How does a small helical protein hold on to a surface where greasy side chains, charges of both signs and exposed backbone lie side by side? That is the problem posed by our site, on a CENP-V/GFA domain-containing protein from Paracoccaceae. Every structure and binding effect here is computed; nothing is measured.

Here is the target: MTTLRTYPGACFCGAVRFEVDGDLSHGTMRCNCRFCRKMRYWEMRLPDPDGLRILSGAQAIAITPSQHPLGEGEAMQHAFCQSCGTRLWTKGNIAEMGGRVTLVFVPALEDVAIDELLAAPVHYANGAENDWWHAPADTAHL

And here is the starting minibinder, 63 residues long: NRDAEKLYFAFALRDNKGDLELAKELYKKAKESGDEKLVNYVKFDIVMYLGIDPEDDFWKEFQ

Computed backbone of the complex, before any changes:
Amino acid sequence: MTTLRTYPGACFCGAVRFEVDGDLSHGTMRCNCRFCRKMRYWEMRLPDPDGLRILSGAQAIAITPSQHPLGEGEAMQHAFCQSCGTRLWTKGNIAEMGGRVTLVFVPALEDVAIDELLAAPVHYANGAENDWWHAPADTAHL
Amino acid sequence: NRDAEKLYFAFALRDNKGDLELAKELYKKAKESGDEKLVNYVKFDIVMYLGIDPEDDFWKEFQ
């Protein structure tokens, strides 16, 4: 029987604190799309997209929207701390991923042992080509 | 609720990573449900996190 771990999370300056129910050992993702390259985004998908709780600092959270990857859907909502710029999570509604998603910025997680980070699988998405089914040819820069 | 079904499939796939026959069974169950979102959720998990490309022989029995 599998039990999700609750990971504490925080921005760099400490203004925002949160928790998520996830599992780094299941897998993480990096993407080559323009947004993810600029943000150095490394994400963990929450099995339950509602498995995130803001503990403090909600007023410091700002949202940057971006167009849905297919151009026809709800805008992606990228949360960050407006005090220090730390990326926190992305929420979206992506049919190819089963609907609603919450994608947590892995570097924002607290209390993660280095061995857990090293063991976390990393999968690569080809968002630059809108190809969610095949890894891109080049990933060393991600 | 549909989100609870996603958790069931995510845990089953995660706990049994090397069991490709179980992964096929889970995908069949998702298709039998008639829930397209659940089918996509399970397919994405198999392709992205289990590394089973859409061209893999794994998928031939469903085409």

The binder meets the target mainly through helix 1, helix 3 and the loop that follows. We compare each mutant with the current lead, initially this starting design, and carry mutations forward only when they improve on it.

We begin in helix 3 with Y49I, where the tyrosine rests against the target's His26, Gly27 and His123. Relative to the current lead, Y49I is predicted to bind worse. The mutant cannot be placed reliably, so we can only infer that a short, branched side chain fails to replace the ring.

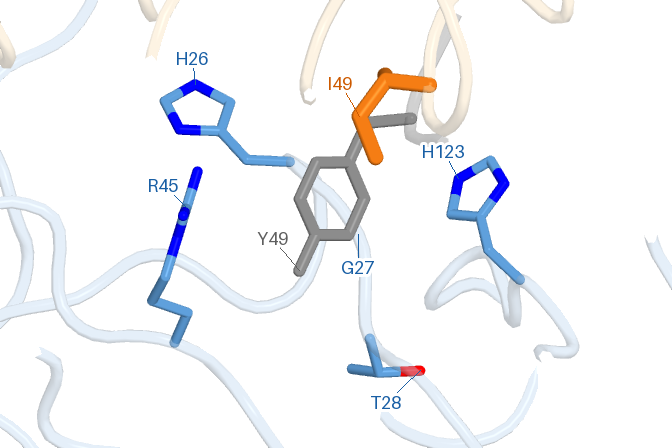
Y49I, with the old side chain in gray, the new one in orange, and target residues including His26, Gly27 and His123 in blue. Only one of the repeated predictions is pictured each time, with dashes for its possible hydrogen bonds; only those that persist from model to model count as bonds in the text.

F11Y adds a hydroxyl to a helix 1 ring that touches target Thr2 and Leu4. For this variant, the predicted strength of binding stays about the same. Tyrosine keeps both neighbors, and its hydroxyl apparently adds little.

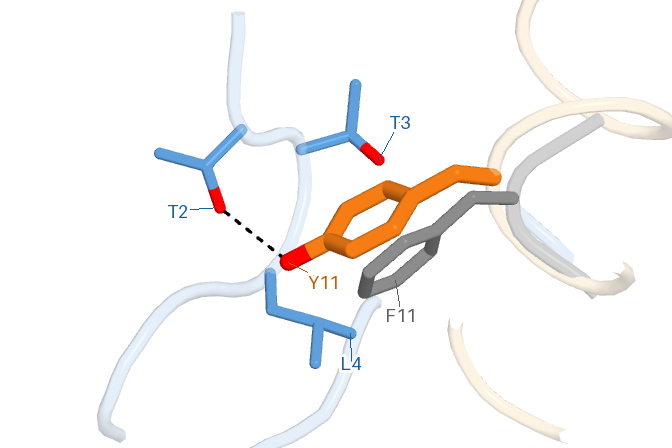
F11Y beside target Thr2, Thr3 and Leu4.

F44L+M48H alters helix 3, where Phe44 meets target Met29, Arg45, Met97 and Trp133, and Met48 meets target Met29, His123 and Ala125, with a backbone hydrogen bond to His123. Our model estimates that the pair diminishes binding. No dependable pose emerges. Poorer hydrophobic packing is plausible, though we cannot divide the blame.

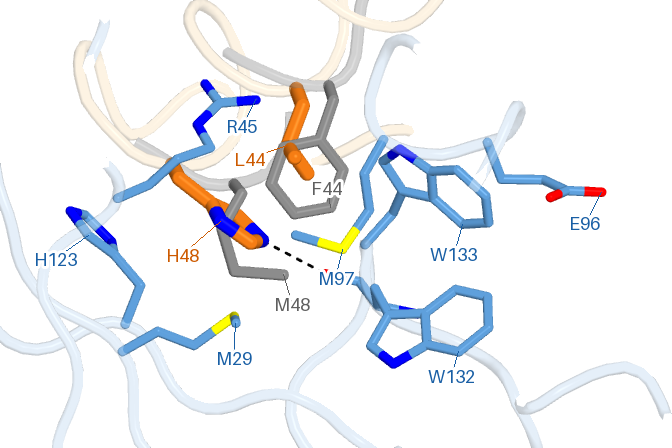
F44L+M48H among target Met29, Met97, His123 and Trp133.

K37G+Y41D also lies in helix 3. Lys37 touches target Gly98, while Tyr41 leans on target Arg45 and hydrogen-bonds to the backbone of target Pro47. A note on this pair: predicted binding goes down. The bound arrangement is uncertain; glycine may loosen the helix, and aspartate lacks the ring's broad face.

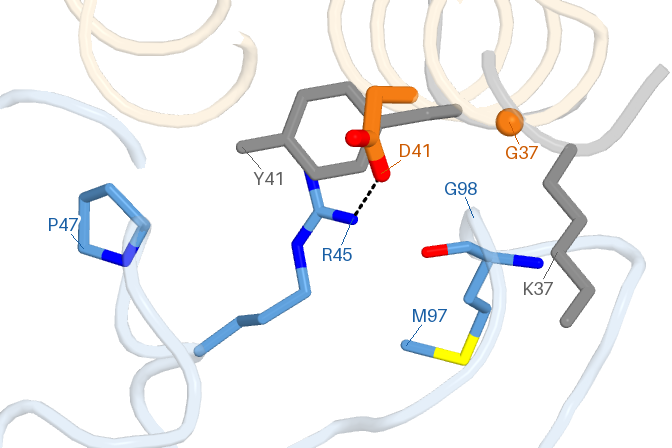
K37G+Y41D near target Arg45, Pro47 and Gly98.

In the binder's loop we have D53I+P54I. Asp53 grazes target Trp133, and Pro54 sits against target Trp133 and His134. These mutations roughly spare predicted affinity. The isoleucines repeat those contacts, suggesting a tolerant loop, although binder Tyr41 loses its hydrogen bond to the target backbone.

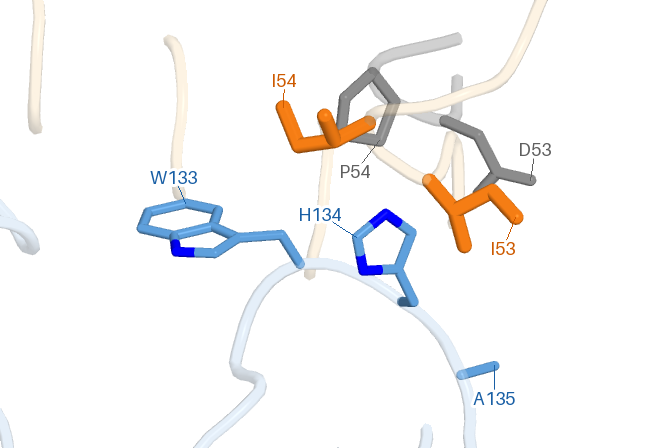
D53I+P54I beside target Trp133 and His134.

D3I removes a helix 1 charge that pairs with target Arg100 but lies near target Asp48 and Asp50. Relative to the current lead, it is expected to bind about the same. Ile3 touches target Asp48, while binder Lys6 and Tyr41 lose hydrogen bonds to the target backbone. Relief from repulsion may offset the lost attractions.

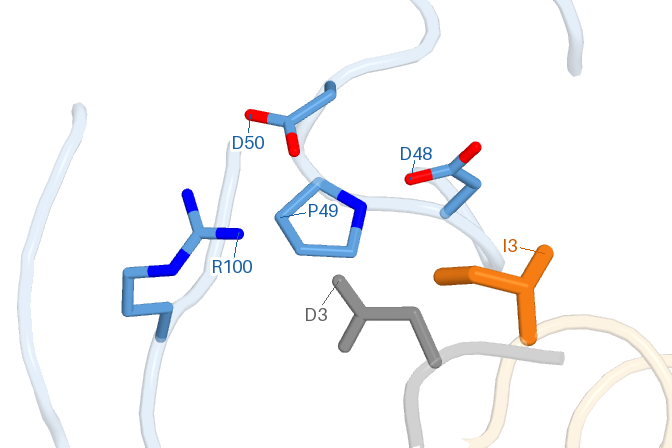
D3I near target Asp48, Asp50 and Arg100.

K6E+F44L reverses the charge of a helix 1 lysine that hydrogen-bonds to the target's Gly98 backbone, and replaces the ring beside target Met29, Arg45, Met97 and Trp133. For this variant, the computed strength of binding shrinks. We get no trustworthy pose. Both mutants containing Leu44 fare worse, which casts suspicion on it, but neither isolates it.

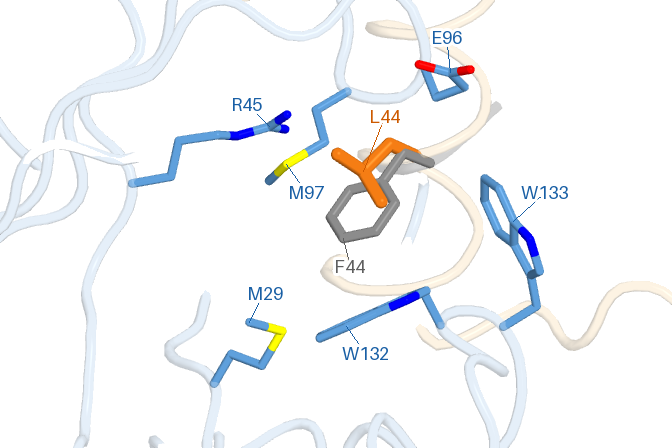
F44L among target Met29, Arg45, Met97 and Trp133.

A10H, in helix 1, replaces an alanine that scarcely reaches target Pro47. Our model estimates that it boosts binding greatly, and it becomes the current lead. His10 nestles against target Asp23, His26 and Pro47, hydrogen-bonding to Asp23. The ring probably fills space that a methyl group leaves empty.

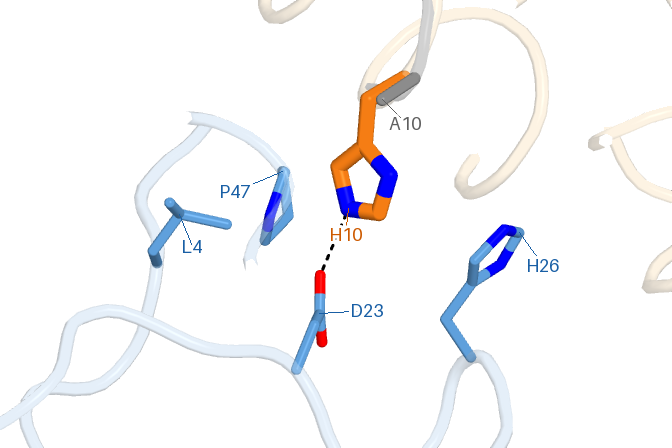
A10H among target Leu4, Asp23, His26 and Pro47.

K37L changes the helix 3 lysine beside target Gly98. Here we note that predicted binding goes up, so Leu37 joins His10 in the current lead. It covers target Ala95, Gly98 and Gly99, and binder Lys17 gains a hydrogen bond to the target's His26 backbone. Alanine and glycine leave an open surface that likely suits leucine better than a flexible, charged chain.

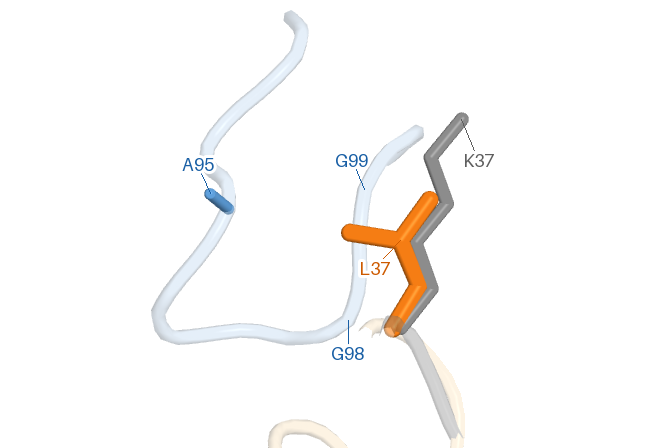
K37L beside target Ala95, Gly98 and Gly99.

H10F+D53P replaces the histidine that contacts target Asp23, His26 and Pro47, along with a loop aspartate now brushing target His134. These mutations boost predicted affinity, and both carry forward. Phe10 gives up target Asp23, keeps His26 and Pro47, and reaches Leu4, while Pro53 makes no lasting contact with the target. Better nonpolar packing or a stiffer loop could be responsible; this mutant cannot separate them.

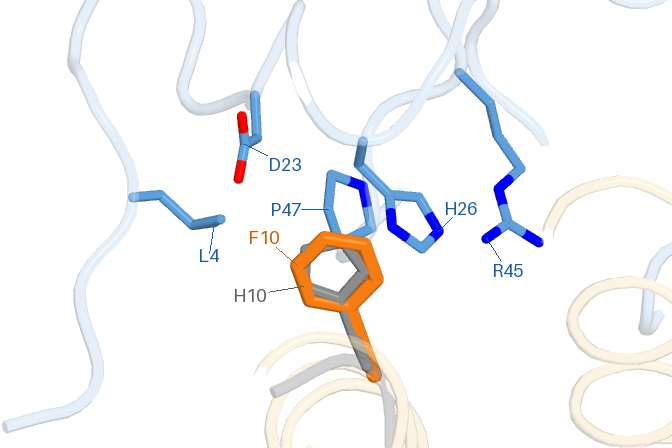
H10F among target Leu4, Asp23, His26 and Pro47.

V47M lengthens a helix 3 side chain that rests on target Trp133. Relative to the current lead, it is predicted to bind worse. Met47 still reaches that tryptophan, but binder Lys43 no longer does, and binder Met48 loses target Ala125. The longer chain may crowd its neighbors out of place.

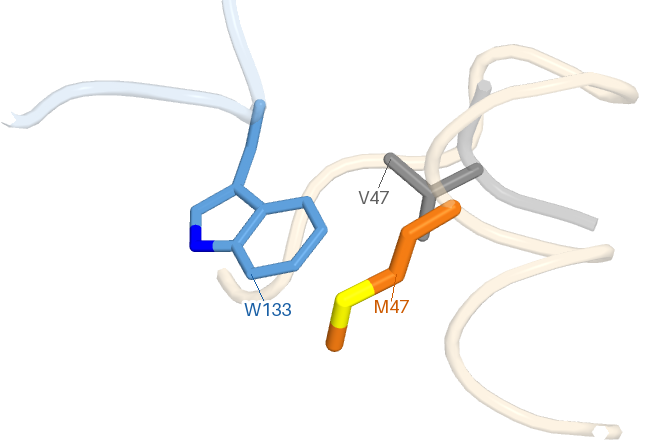
V47M beside target Trp133.

F10S puts serine in place of the ring lying against target Leu4, His26 and Pro47. For this variant, the modelled strength of binding shrinks sharply. Ser10 only skims His26 and Pro47, and binder Arg14 and Tyr41 lose hydrogen bonds to the target backbone. Like alanine, serine seems too small for this space.

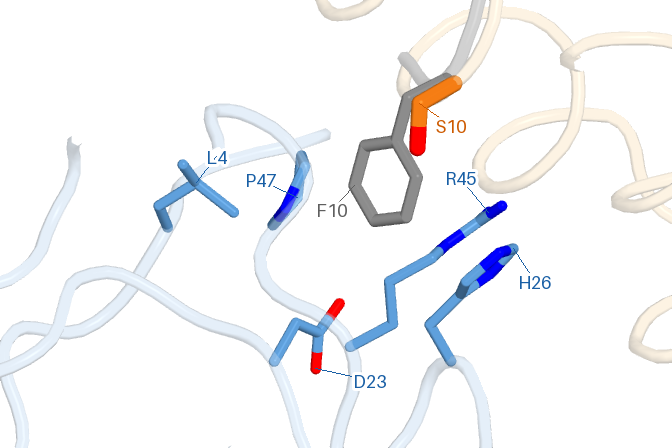
F10S among target Leu4, His26 and Pro47.

L37D+Y41E puts two acids into helix 3, replacing the leucine over target Ala95, Gly98 and Gly99 and the tyrosine at target Arg45 and Pro47. Our model estimates that this diminishes binding greatly. Asp37 keeps only Gly98. Glu41 forms a salt bridge with target Arg45, but binder Asp3 loses its bridge to target Arg100, and binder Asp45 its hydrogen bond to target His26. A new ion pair apparently cannot repay the lost packing and polar contacts.

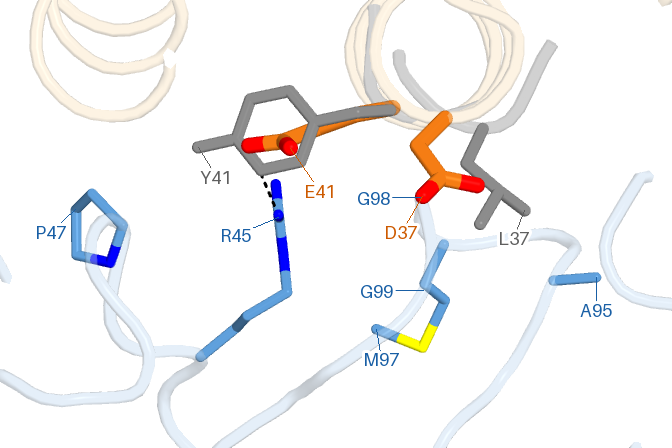
L37D+Y41E near target Arg45, Pro47, Ala95 and Gly98.

R2N+D15S changes two helix 1 residues at the rim: Arg2 just grazes target Gly98, and Asp15 target Thr2. A note on this pair: expected binding goes down. Ser15 hydrogen-bonds to the backbone of target Met1, while binder Arg14 trades its hydrogen bond to the target's Thr3 backbone for one to Ser25. These contacts do not clearly explain the decline.

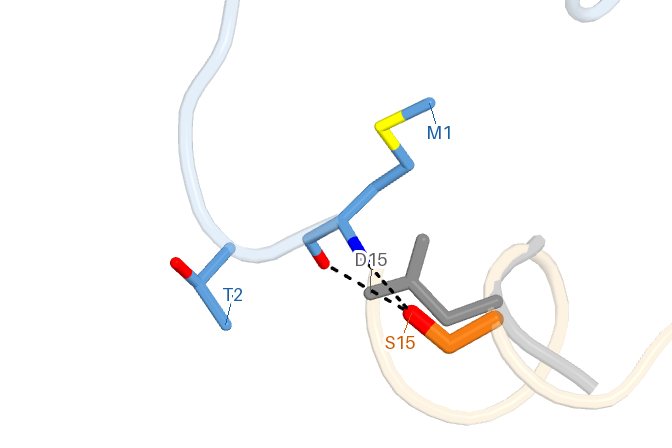
D15S beside target Met1 and Thr2.

F44K+Y49T replaces two helix 3 rings, Phe44 against target Met29, Met97 and Trp133, and Tyr49 against target His26, Gly27, Arg45 and His123. These mutations severely compromise predicted affinity. The mutant's placement is uncertain, but lysine would presumably bring a charge into a greasy patch, and threonine is probably too short to span the tyrosine's contacts.

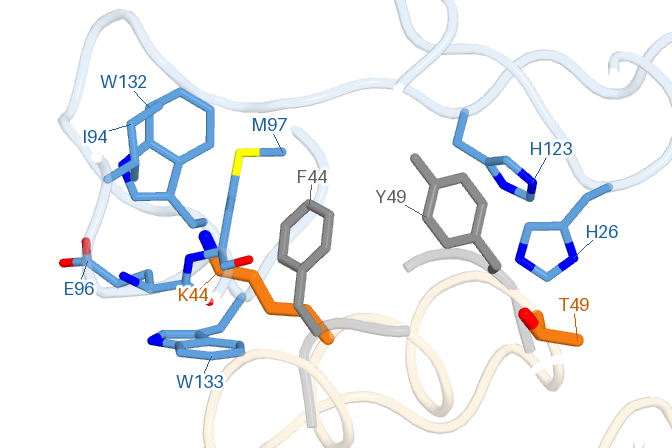
F44K+Y49T laid onto the earlier design's pose, near target His26, Met97, His123 and Trp133.

F10Y+R14V returns us to helix 1. Phe10 touches target Leu4, His26 and Pro47, while Arg14 forms a salt bridge with target Asp23, lies against His26 and hydrogen-bonds to the Thr3 backbone. Relative to the current lead, the pair is predicted to bind worse. Tyr10 keeps the ring's contacts and adds a hydrogen bond to target Asp23, whereas Val14 simply touches target Thr2 and His26. Losing arginine's polar contacts is a likely cost, though neither mutation is tested alone.

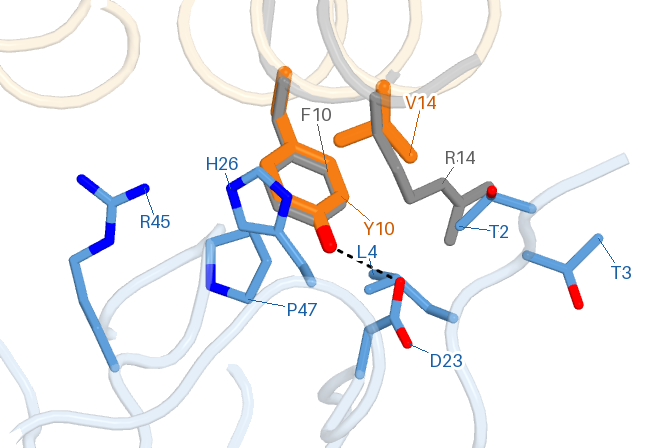
F10Y+R14V among target Thr3, Leu4, Asp23 and His26.

The best design overall therefore carries A10F+K37L+D53P. It is predicted to bind far better than the start, and its interface is modelled with confidence.

Here is its sequence: NRDAEKLYFFFALRDNKGDLELAKELYKKAKESGDELLVNYVKFDIVMYLGIPPEDDFWKEFQ

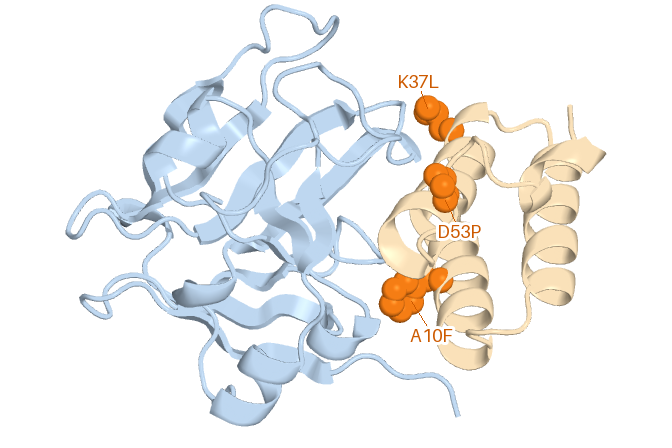
The final complex, with the target in pale blue, the binder in pale orange, and the side chains that differ from the start as orange spheres.

So what does this target want from a binder? On helix 1, the predictions favor a ring at position 10, against target His26 and Pro47. Phenylalanine and histidine both serve, while alanine and serine fall far short. They also appear to favor arginine at position 14, within reach of target Asp23.

On helix 3, they favor leucine at 37 over the target's glycines, a compact valine at 47 beside target Trp133, and tyrosine at 49 against target His26 and His123. They also support keeping binder Tyr41 on target Arg45, and binder Phe44 and Met48 on the hydrophobic patch around target Met29, though that evidence comes only from paired mutations.

Binder positions 3, 11, 53 and 54 seem more forgiving. What the predictions discourage is shrinking the central rings, lengthening position 47, or trading packed side chains for charges, even when a salt bridge is on offer.